Engineer: What is the target?

Analyst: A bacterial winged helix-turn-helix transcriptional regulator, or possibly one domain of it. The site is a largely helical surface, with hydrophobic side chains bordered by charged ones.

Engineer: Here is the target sequence: MVEQSAHLDAVFHALSDPTRRAMLGHLAERERTIGELATPFRMTLAGASKHVRVLERAGLVTRMIRGRTHLCRLQAERLAEADAWLRHYERFWNNSLDILEDLLREDDRKETETKEG

And the starting binder, a nanobody: QVQLQESGGGLVQPGGSLRLSCAASGRTLGFNAMGWFRQAPGKGREFVASIIPLFDATDYTDSVKGRFTISRDNAKNTMYLQMNNLKPEDTATYYCARGDSVQGPRRPENYDHWGQGTQVTVSS

Co-folded model of the target and the binder:
Amino acid sequence: MVEQSAHLDAVFHALSDPTRRAMLGHLAERERTIGELATPFRMTLAGASKHVRVLERAGLVTRMIRGRTHLCRLQAERLAEADAWLRHYERFWNNSLDILEDLLREDDRKETETKEG
Amino acid sequence: QVQLQESGGGLVQPGGSLRLSCAASGRTLGFNAMGWFRQAPGKGREFVASIIPLFDATDYTDSVKGRFTISRDNAKNTMYLQMNNLKPEDTATYYCARGDSVQGPRRPENYDHWGQGTQVTVSS
Repeated sequence: MVEQSAHLDAVFHALSDPTRRAMLGHLAERERTIGELATPFRMTLAGASKHVRVLERAGLVTRMIRGRTHLCRLQAERLAEADAWLRHYERFWNNSLDILEDLLREDDRKETETKEG
Repeated sequence: QVQLQESGGGLVQPGGSLRLSCAASGRTLGFNAMGWFRQAPGKGREFVASIIPLFDATDYTDSVKGRFTISRDNAKNTMYLQMNNLKPEDTATYYCARGDSVQGPRRPENYDHWGQGTQVTVSS
């Protein structure tokens, strides 16, 4: 529980930046070097590396070494955990709307039955 | 459990436009990749477009770039494919799908929920 909360904090922190989210989108397509990740945003390698470190700390990105090349790879497991956490609370929204809809339908049916009597 | 239903297909002349809808029922679509695929008679299922809303990421097969736009309306729990400048080679059954993760959105084997399909026919 405490460890899962720390993991969620890191994941949501990593996702709070639109550049990091866009980088994850590129990595969803294929593995990329830090240079390849930097190019679409016209940022320095140092800037891209800082973003990648945040993603790595959140467990959303790992590095693969292929010869002398370091490729960044998306790791979806921690993202799936964050999604599952949010889905746990989704029933709060759905239940509230479903309950309201049910109450409105019950009222309509009740009025009809009473009048027809 | 999520269920997907496509709509908006039909017969259109070359150069025309259609907007396909993919309505999800039950649960929200979550973080997972969403995609449009198409299948012409006698051919395999071909990737058309994908969206990962959390990443603000869209992708398109080369033959539809600049003509098709994928989008999502979270309030309506619906994904769309706007198809402009339609060509006869776009004729196919179009399927929407939800991925089992965010990875590999071009690969149909990475999708675990599929709609029933909607027919698009482009002919003069």

How should I read the outcomes?

Analyst: All structures and binding effects are computed, not measured. Each design is compared with the template, the best design so far. Numbering is sequential along each chain and follows no antibody scheme.

Engineer: Give me a verdict on D59G: tighter, looser or the same binding?

Analyst: Tighter, by prediction. The binder's Asp59, in CDR2, sits near the target's Glu29, pairing two negative charges. Glycine makes no lasting contact, but in CDR3, Arg106 gains a salt bridge to Glu29 and Pro105 settles against the target's Ala28. Relieving the repulsion probably helps. This design becomes the template.

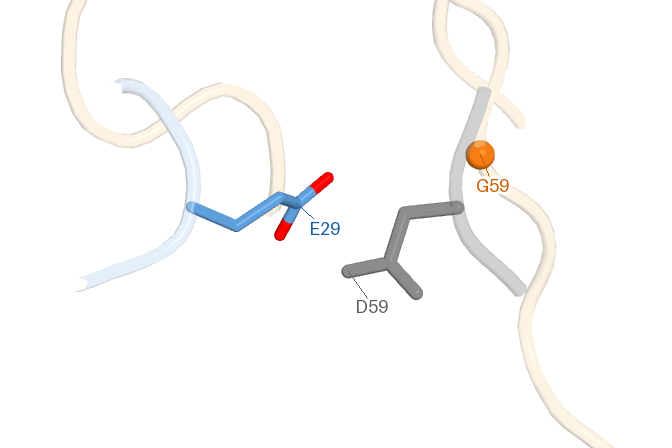
D59G near the target's Glu29, with the old side chain gray, the new one orange and target residues blue. Throughout, dashed lines are the polar contacts of just the one model drawn; the description keeps to bonds found in a majority of the models.

Engineer: Can I order S101K without worrying about losing binding?

Analyst: No, predicted binding drops sharply. Ser101 in CDR3 only grazes the target's Ala76, and with lysine the binder has no reliable placement. A long, charged side chain may not fit there.

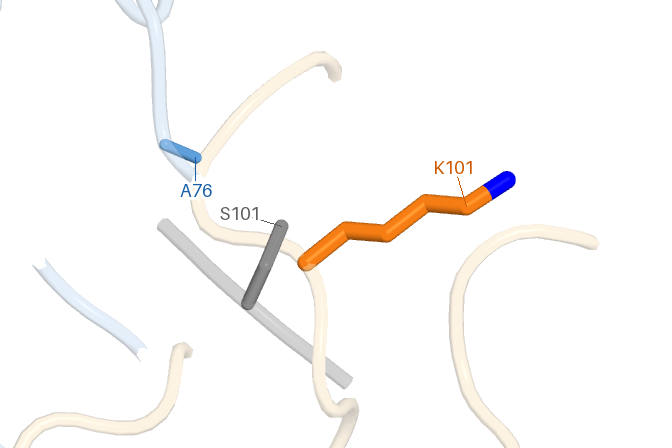
S101K beside the target's Ala76.

Engineer: Is S50T an upgrade over the template?

Analyst: No, it's a large predicted downgrade. Ser50 in CDR2 just brushes the target's Glu29, and threonine leaves the binding mode uncertain. That slight contact doesn't explain why one added methyl costs so much.

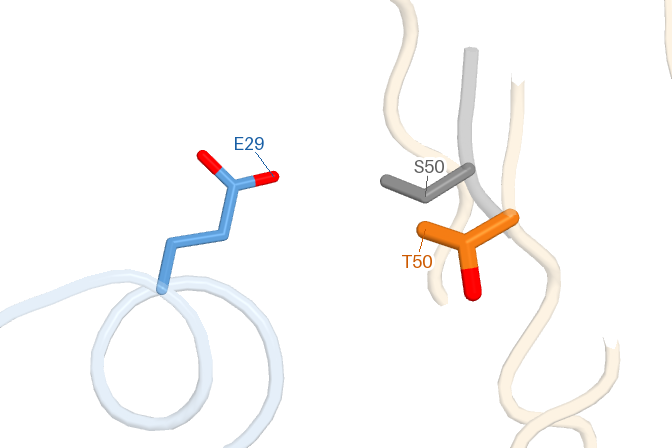
S50T with the target's Glu29.

Engineer: Is the Q103L variant going to bind worse?

Analyst: No, it's expected to bind better. Gln103 in CDR3 lies against the target's Leu74 and Ala76 and hydrogen-bonds to the Leu74 backbone. Leucine gives up that bond but keeps both packing contacts. The binder's Phe55 and Val102 also close on Leu74, while Pro105 leaves Ala28. A fuller hydrophobic cluster seems to outweigh the lost bond. Q103L joins the template.

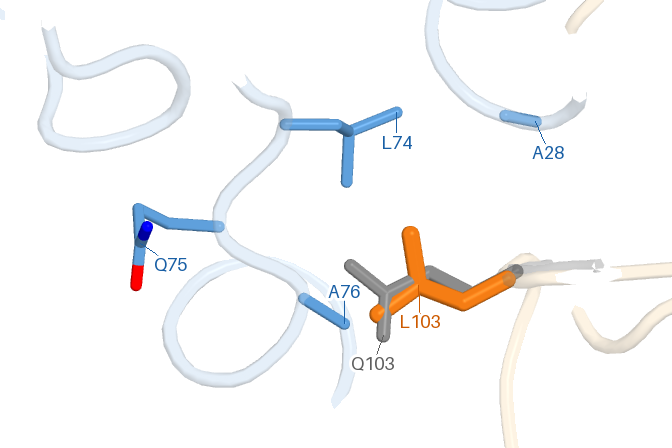
Q103L among the target's Ala28, Leu74, Gln75 and Ala76.

Engineer: Is this a worse binder after L54D?

Analyst: Yes, far worse in the prediction. Leu54 in CDR2 rests on the target's Leu15, and with aspartate no dependable complex emerges. A carboxylate is costly to strip of water and probably a poor partner for that leucine.

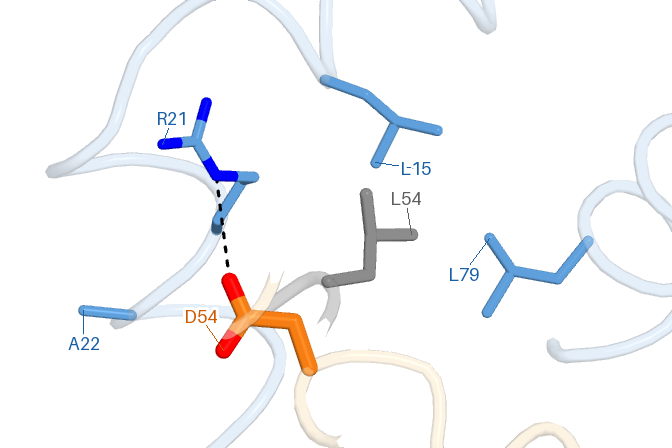
L54D with the target's Leu15, Arg21, Ala22 and Leu79.

Engineer: Suppose R98D goes in. What happens to binding?

Analyst: Predicted binding decreases. Arg98 in CDR3 sits near the target's Arg87, so reversing its charge looks helpful, but aspartate finds no stable partner. The binder's Phe31 loses its contacts with the target's Ala82 and Asp83, although Phe55 gains Leu15 and Pro105 regains Ala28. Arg98 may help hold the loops in shape.

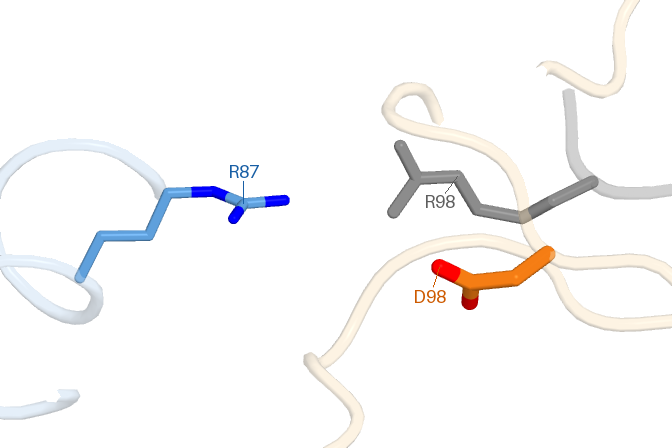
R98D near the target's Arg87.

Engineer: What's the verdict on F31L?

Analyst: Looser, as modelled. Phe31 in CDR1 lies across the target's Ala82, Asp83 and Leu86, with a backbone hydrogen bond to Asp83. Leucine holds none of these steadily. The binder's Val102 also loses Leu74, though Pro105 picks up Ala28. Leucine may be too small to cover what the ring covers.

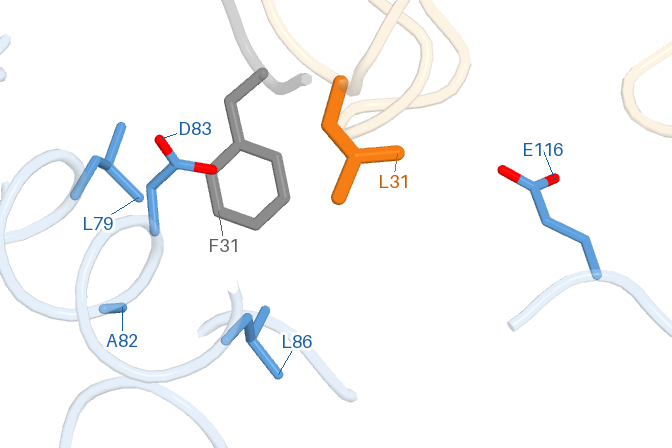
F31L with the target's Leu79, Ala82, Asp83 and Leu86.

Engineer: Can I order L54I without losing binding?

Analyst: Yes, predicted binding improves. Isoleucine keeps leucine's contact with the target's Leu15, and the binder's Pro105 returns to Ala28. Branching closer to the backbone may seat CDR2 better while preserving its hydrophobic character, though the contacts say little about why. L54I is carried forward.

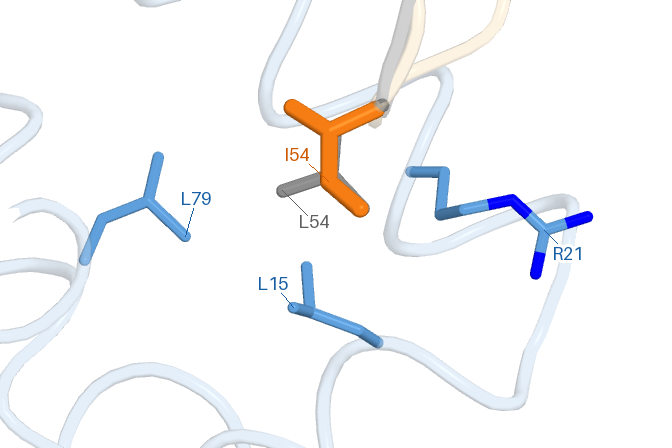
L54I with the target's Leu15, Arg21 and Leu79.

Engineer: Is G30S an upgrade?

Analyst: No, it computes as a sideways move. Gly30 in CDR1 skims the target's Asp83 and Arg87, and serine engages neither consistently. Neighboring Phe31 loses its backbone bond to Asp83, apparently at little cost. The template keeps glycine.

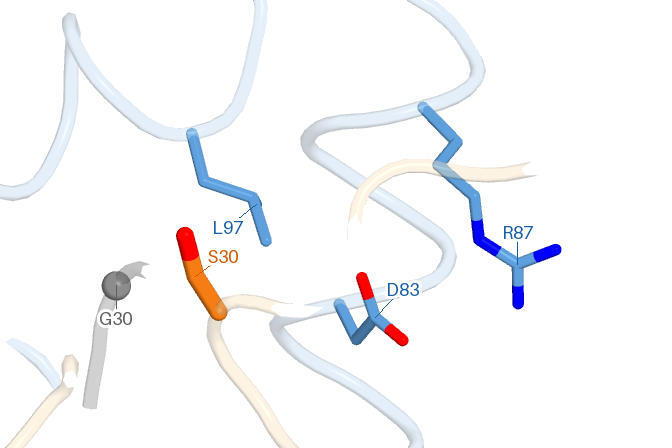
G30S near the target's Asp83 and Arg87.

Engineer: On the template that now carries Ile54, will F31L bind worse?

Analyst: Yes, much worse by prediction. Here Phe31 spans the target's Leu79, Ala82, Asp83 and Leu86. Leucine retains only its packing against Asp83, and the binder's Thr28 loses its backbone bond to the target's Arg87. In both backgrounds, hydrophobicity alone seems insufficient without the broad ring.

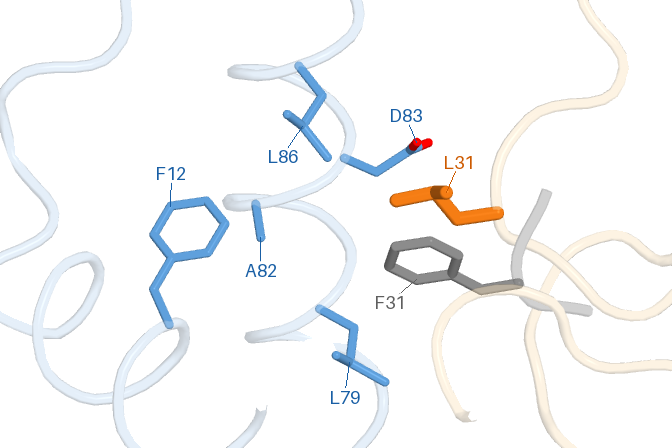
F31L with the target's Phe12, Leu79, Ala82, Asp83 and Leu86.

Engineer: Is the binder any worse after R106K?

Analyst: No, it's predicted to bind about the same. Arg106 in CDR3 both leans on the target's Glu29 and forms a salt bridge with it. Lysine keeps only the bridge, while the binder's Thr28 gains a hydrogen bond and packing with the target's Glu90. Either positive side chain appears to serve. Arginine stays.

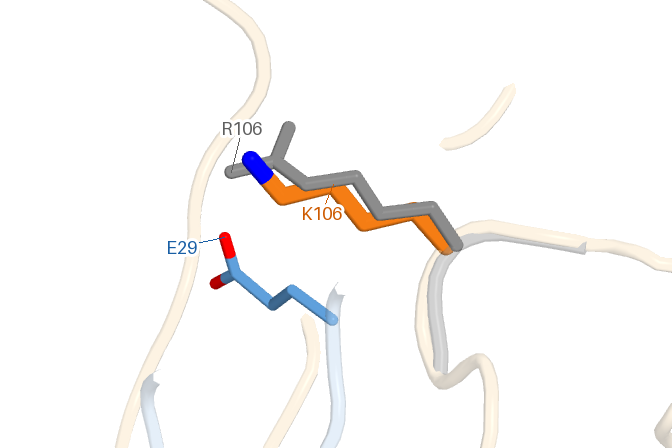
R106K with the target's Glu29.

Engineer: What happens to binding if G59R is introduced?

Analyst: Computed binding falls steeply. Gly59 is at the edge of contact with the target's Glu29, yet arginine forms no lasting pair with it. The binder shifts, and its Thr28 loses the backbone bond to Arg87, Ile54 leaves Leu15, and Arg106 no longer leans on Glu29. Glycine beats both charges here, so small size or flexibility may matter as well as relief from repulsion.

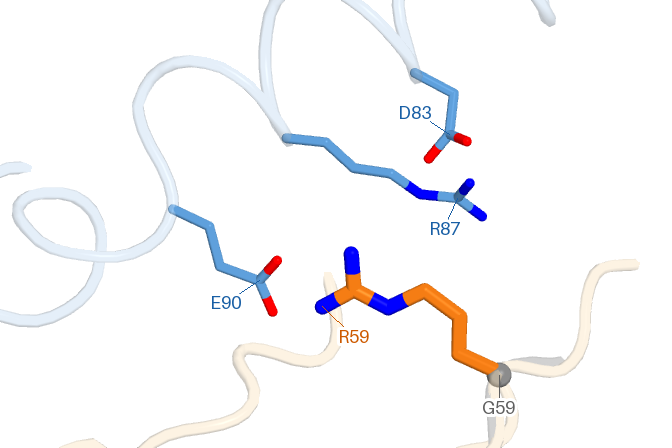
G59R with the target's Asp83, Arg87 and Glu90, the old binder laid onto the new pose.

Engineer: And T28G: tighter, looser or the same?

Analyst: About the same, in the prediction. Thr28 in CDR1 hydrogen-bonds to the target's Arg87 through both backbone and side chain. Glycine keeps the backbone bond, which suggests the hydroxyl adds little. The template is unchanged.

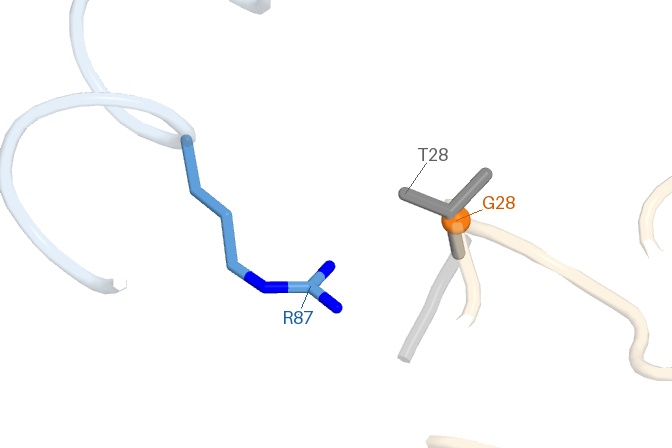
T28G with the target's Arg87.

Engineer: Can I order F55W without worrying about binding?

Analyst: No, expect a large drop. Phe55 in CDR2 nestles among the target's Leu24, Gly25, Leu74 and Leu79. With tryptophan, no trustworthy arrangement appears. Its double ring is probably too bulky for a hollow that phenylalanine already fills.

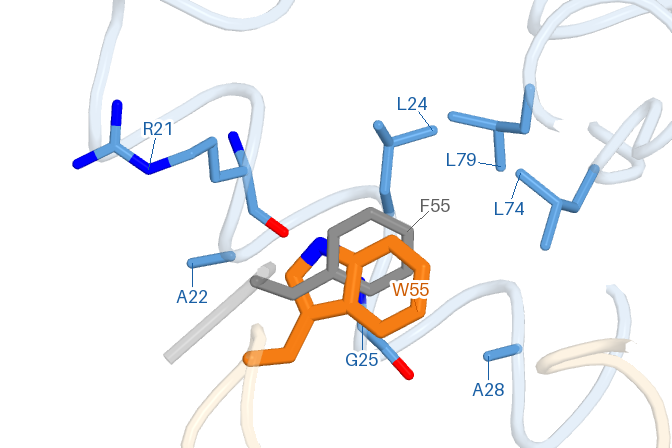
F55W among the target's Leu24, Gly25, Leu74 and Leu79.

Engineer: Is F31Q an upgrade over the template?

Analyst: No, it's a major predicted downgrade. Phe31 covers the target's Leu79, Ala82, Asp83 and Leu86, whereas the glutamine design can't be placed with any certainty. A flexible polar amide likely suits that mostly nonpolar patch poorly and, like leucine, lacks the ring's flat face.

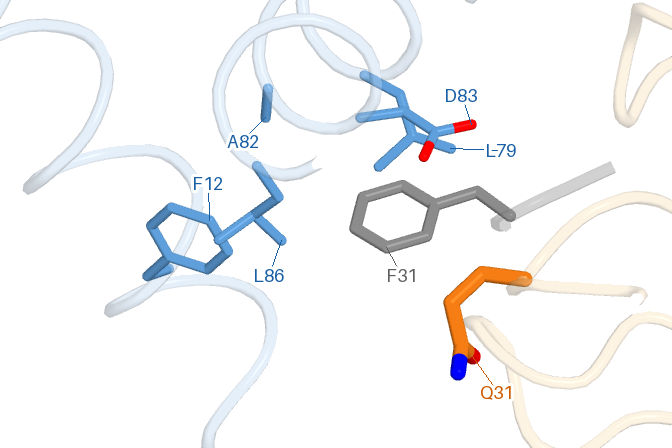
F31Q laid onto the earlier design's pose, with the target's Phe12, Leu79, Ala82, Asp83 and Leu86.

Engineer: Is the S101H variant going to bind worse?

Analyst: Yes, the prediction is far worse. Serine's light touch on the target's Ala76 gives way to an ill-defined complex. Histidine and lysine differ in chemistry but are both larger than serine, which points to limited room or a disturbed CDR3 shape.

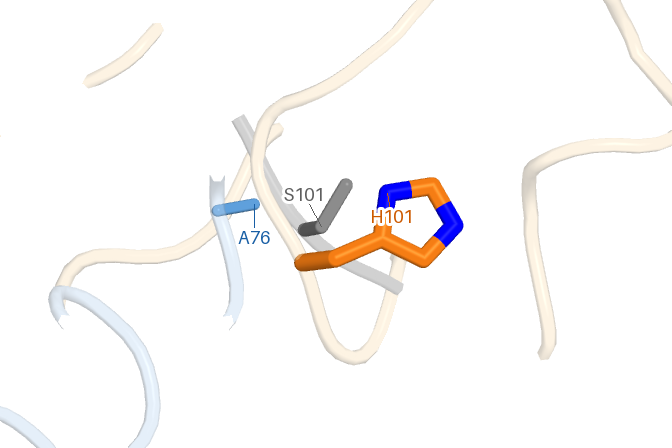
S101H beside the target's Ala76.

Engineer: Is this a worse binder after F55D?

Analyst: Yes, modelled binding is much weaker. Aspartate replaces the ring that sits among the target's Leu24, Gly25, Leu74 and Leu79, and no convincing pose remains. Taken with tryptophan, this suggests the hollow needs both nonpolar chemistry and a close size match.

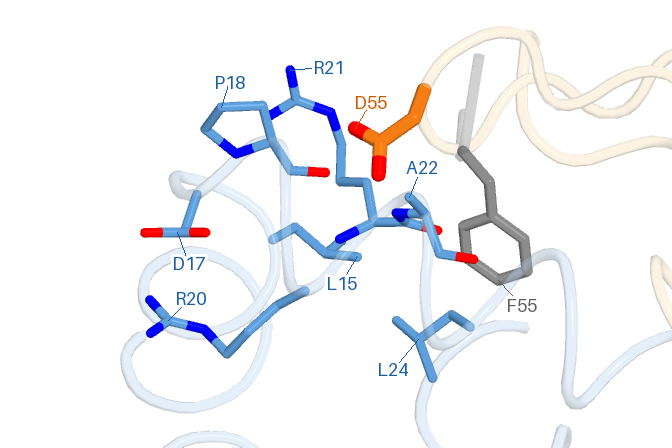
F55D laid onto the earlier design's pose, with the target's Leu15, Arg21, Ala22 and Leu24.

Engineer: Which design is best overall?

Analyst: D59G+Q103L+L54I. It is predicted to bind far better than the start, with moderate confidence in the interface. Its sequence is: QVQLQESGGGLVQPGGSLRLSCAASGRTLGFNAMGWFRQAPGKGREFVASIIPIFDATGYTDSVKGRFTISRDNAKNTMYLQMNNLKPEDTATYYCARGDSVLGPRRPENYDHWGQGTQVTVSS

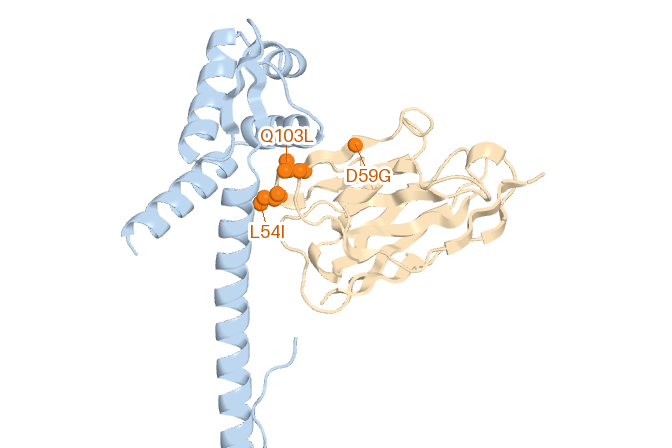
The final complex, with the target pale blue, the binder pale orange and side chains that differ from the start as orange spheres.

Engineer: So what does this target want from a binder?

Analyst: The predictions favor well-fitted hydrophobic contacts from all three loops. They prefer phenylalanine at binder position 31, over the target's Leu79, Ala82, Asp83 and Leu86, and at 55, among Leu24, Gly25, Leu74 and Leu79. Isoleucine suits position 54, against the target's Leu15, and leucine suits 103, against Leu74 and Ala76, with the binder's Val102 alongside.

Around that core, the modelled interface uses a positive side chain at binder position 106 for the target's Glu29, and backbone hydrogen bonds from positions 28 and 104 to the target's Arg87 and Ala28. Positions 28 and 30 tolerate the small swaps tried.

The predictions favor keeping the binder's Gly59, Ser50, Ser101 and Arg98. They argue against enlarging those small residues, putting aspartate at 54 or 55, replacing either phenylalanine with the alternatives tried, or choosing a charge just because its opposite lies nearby.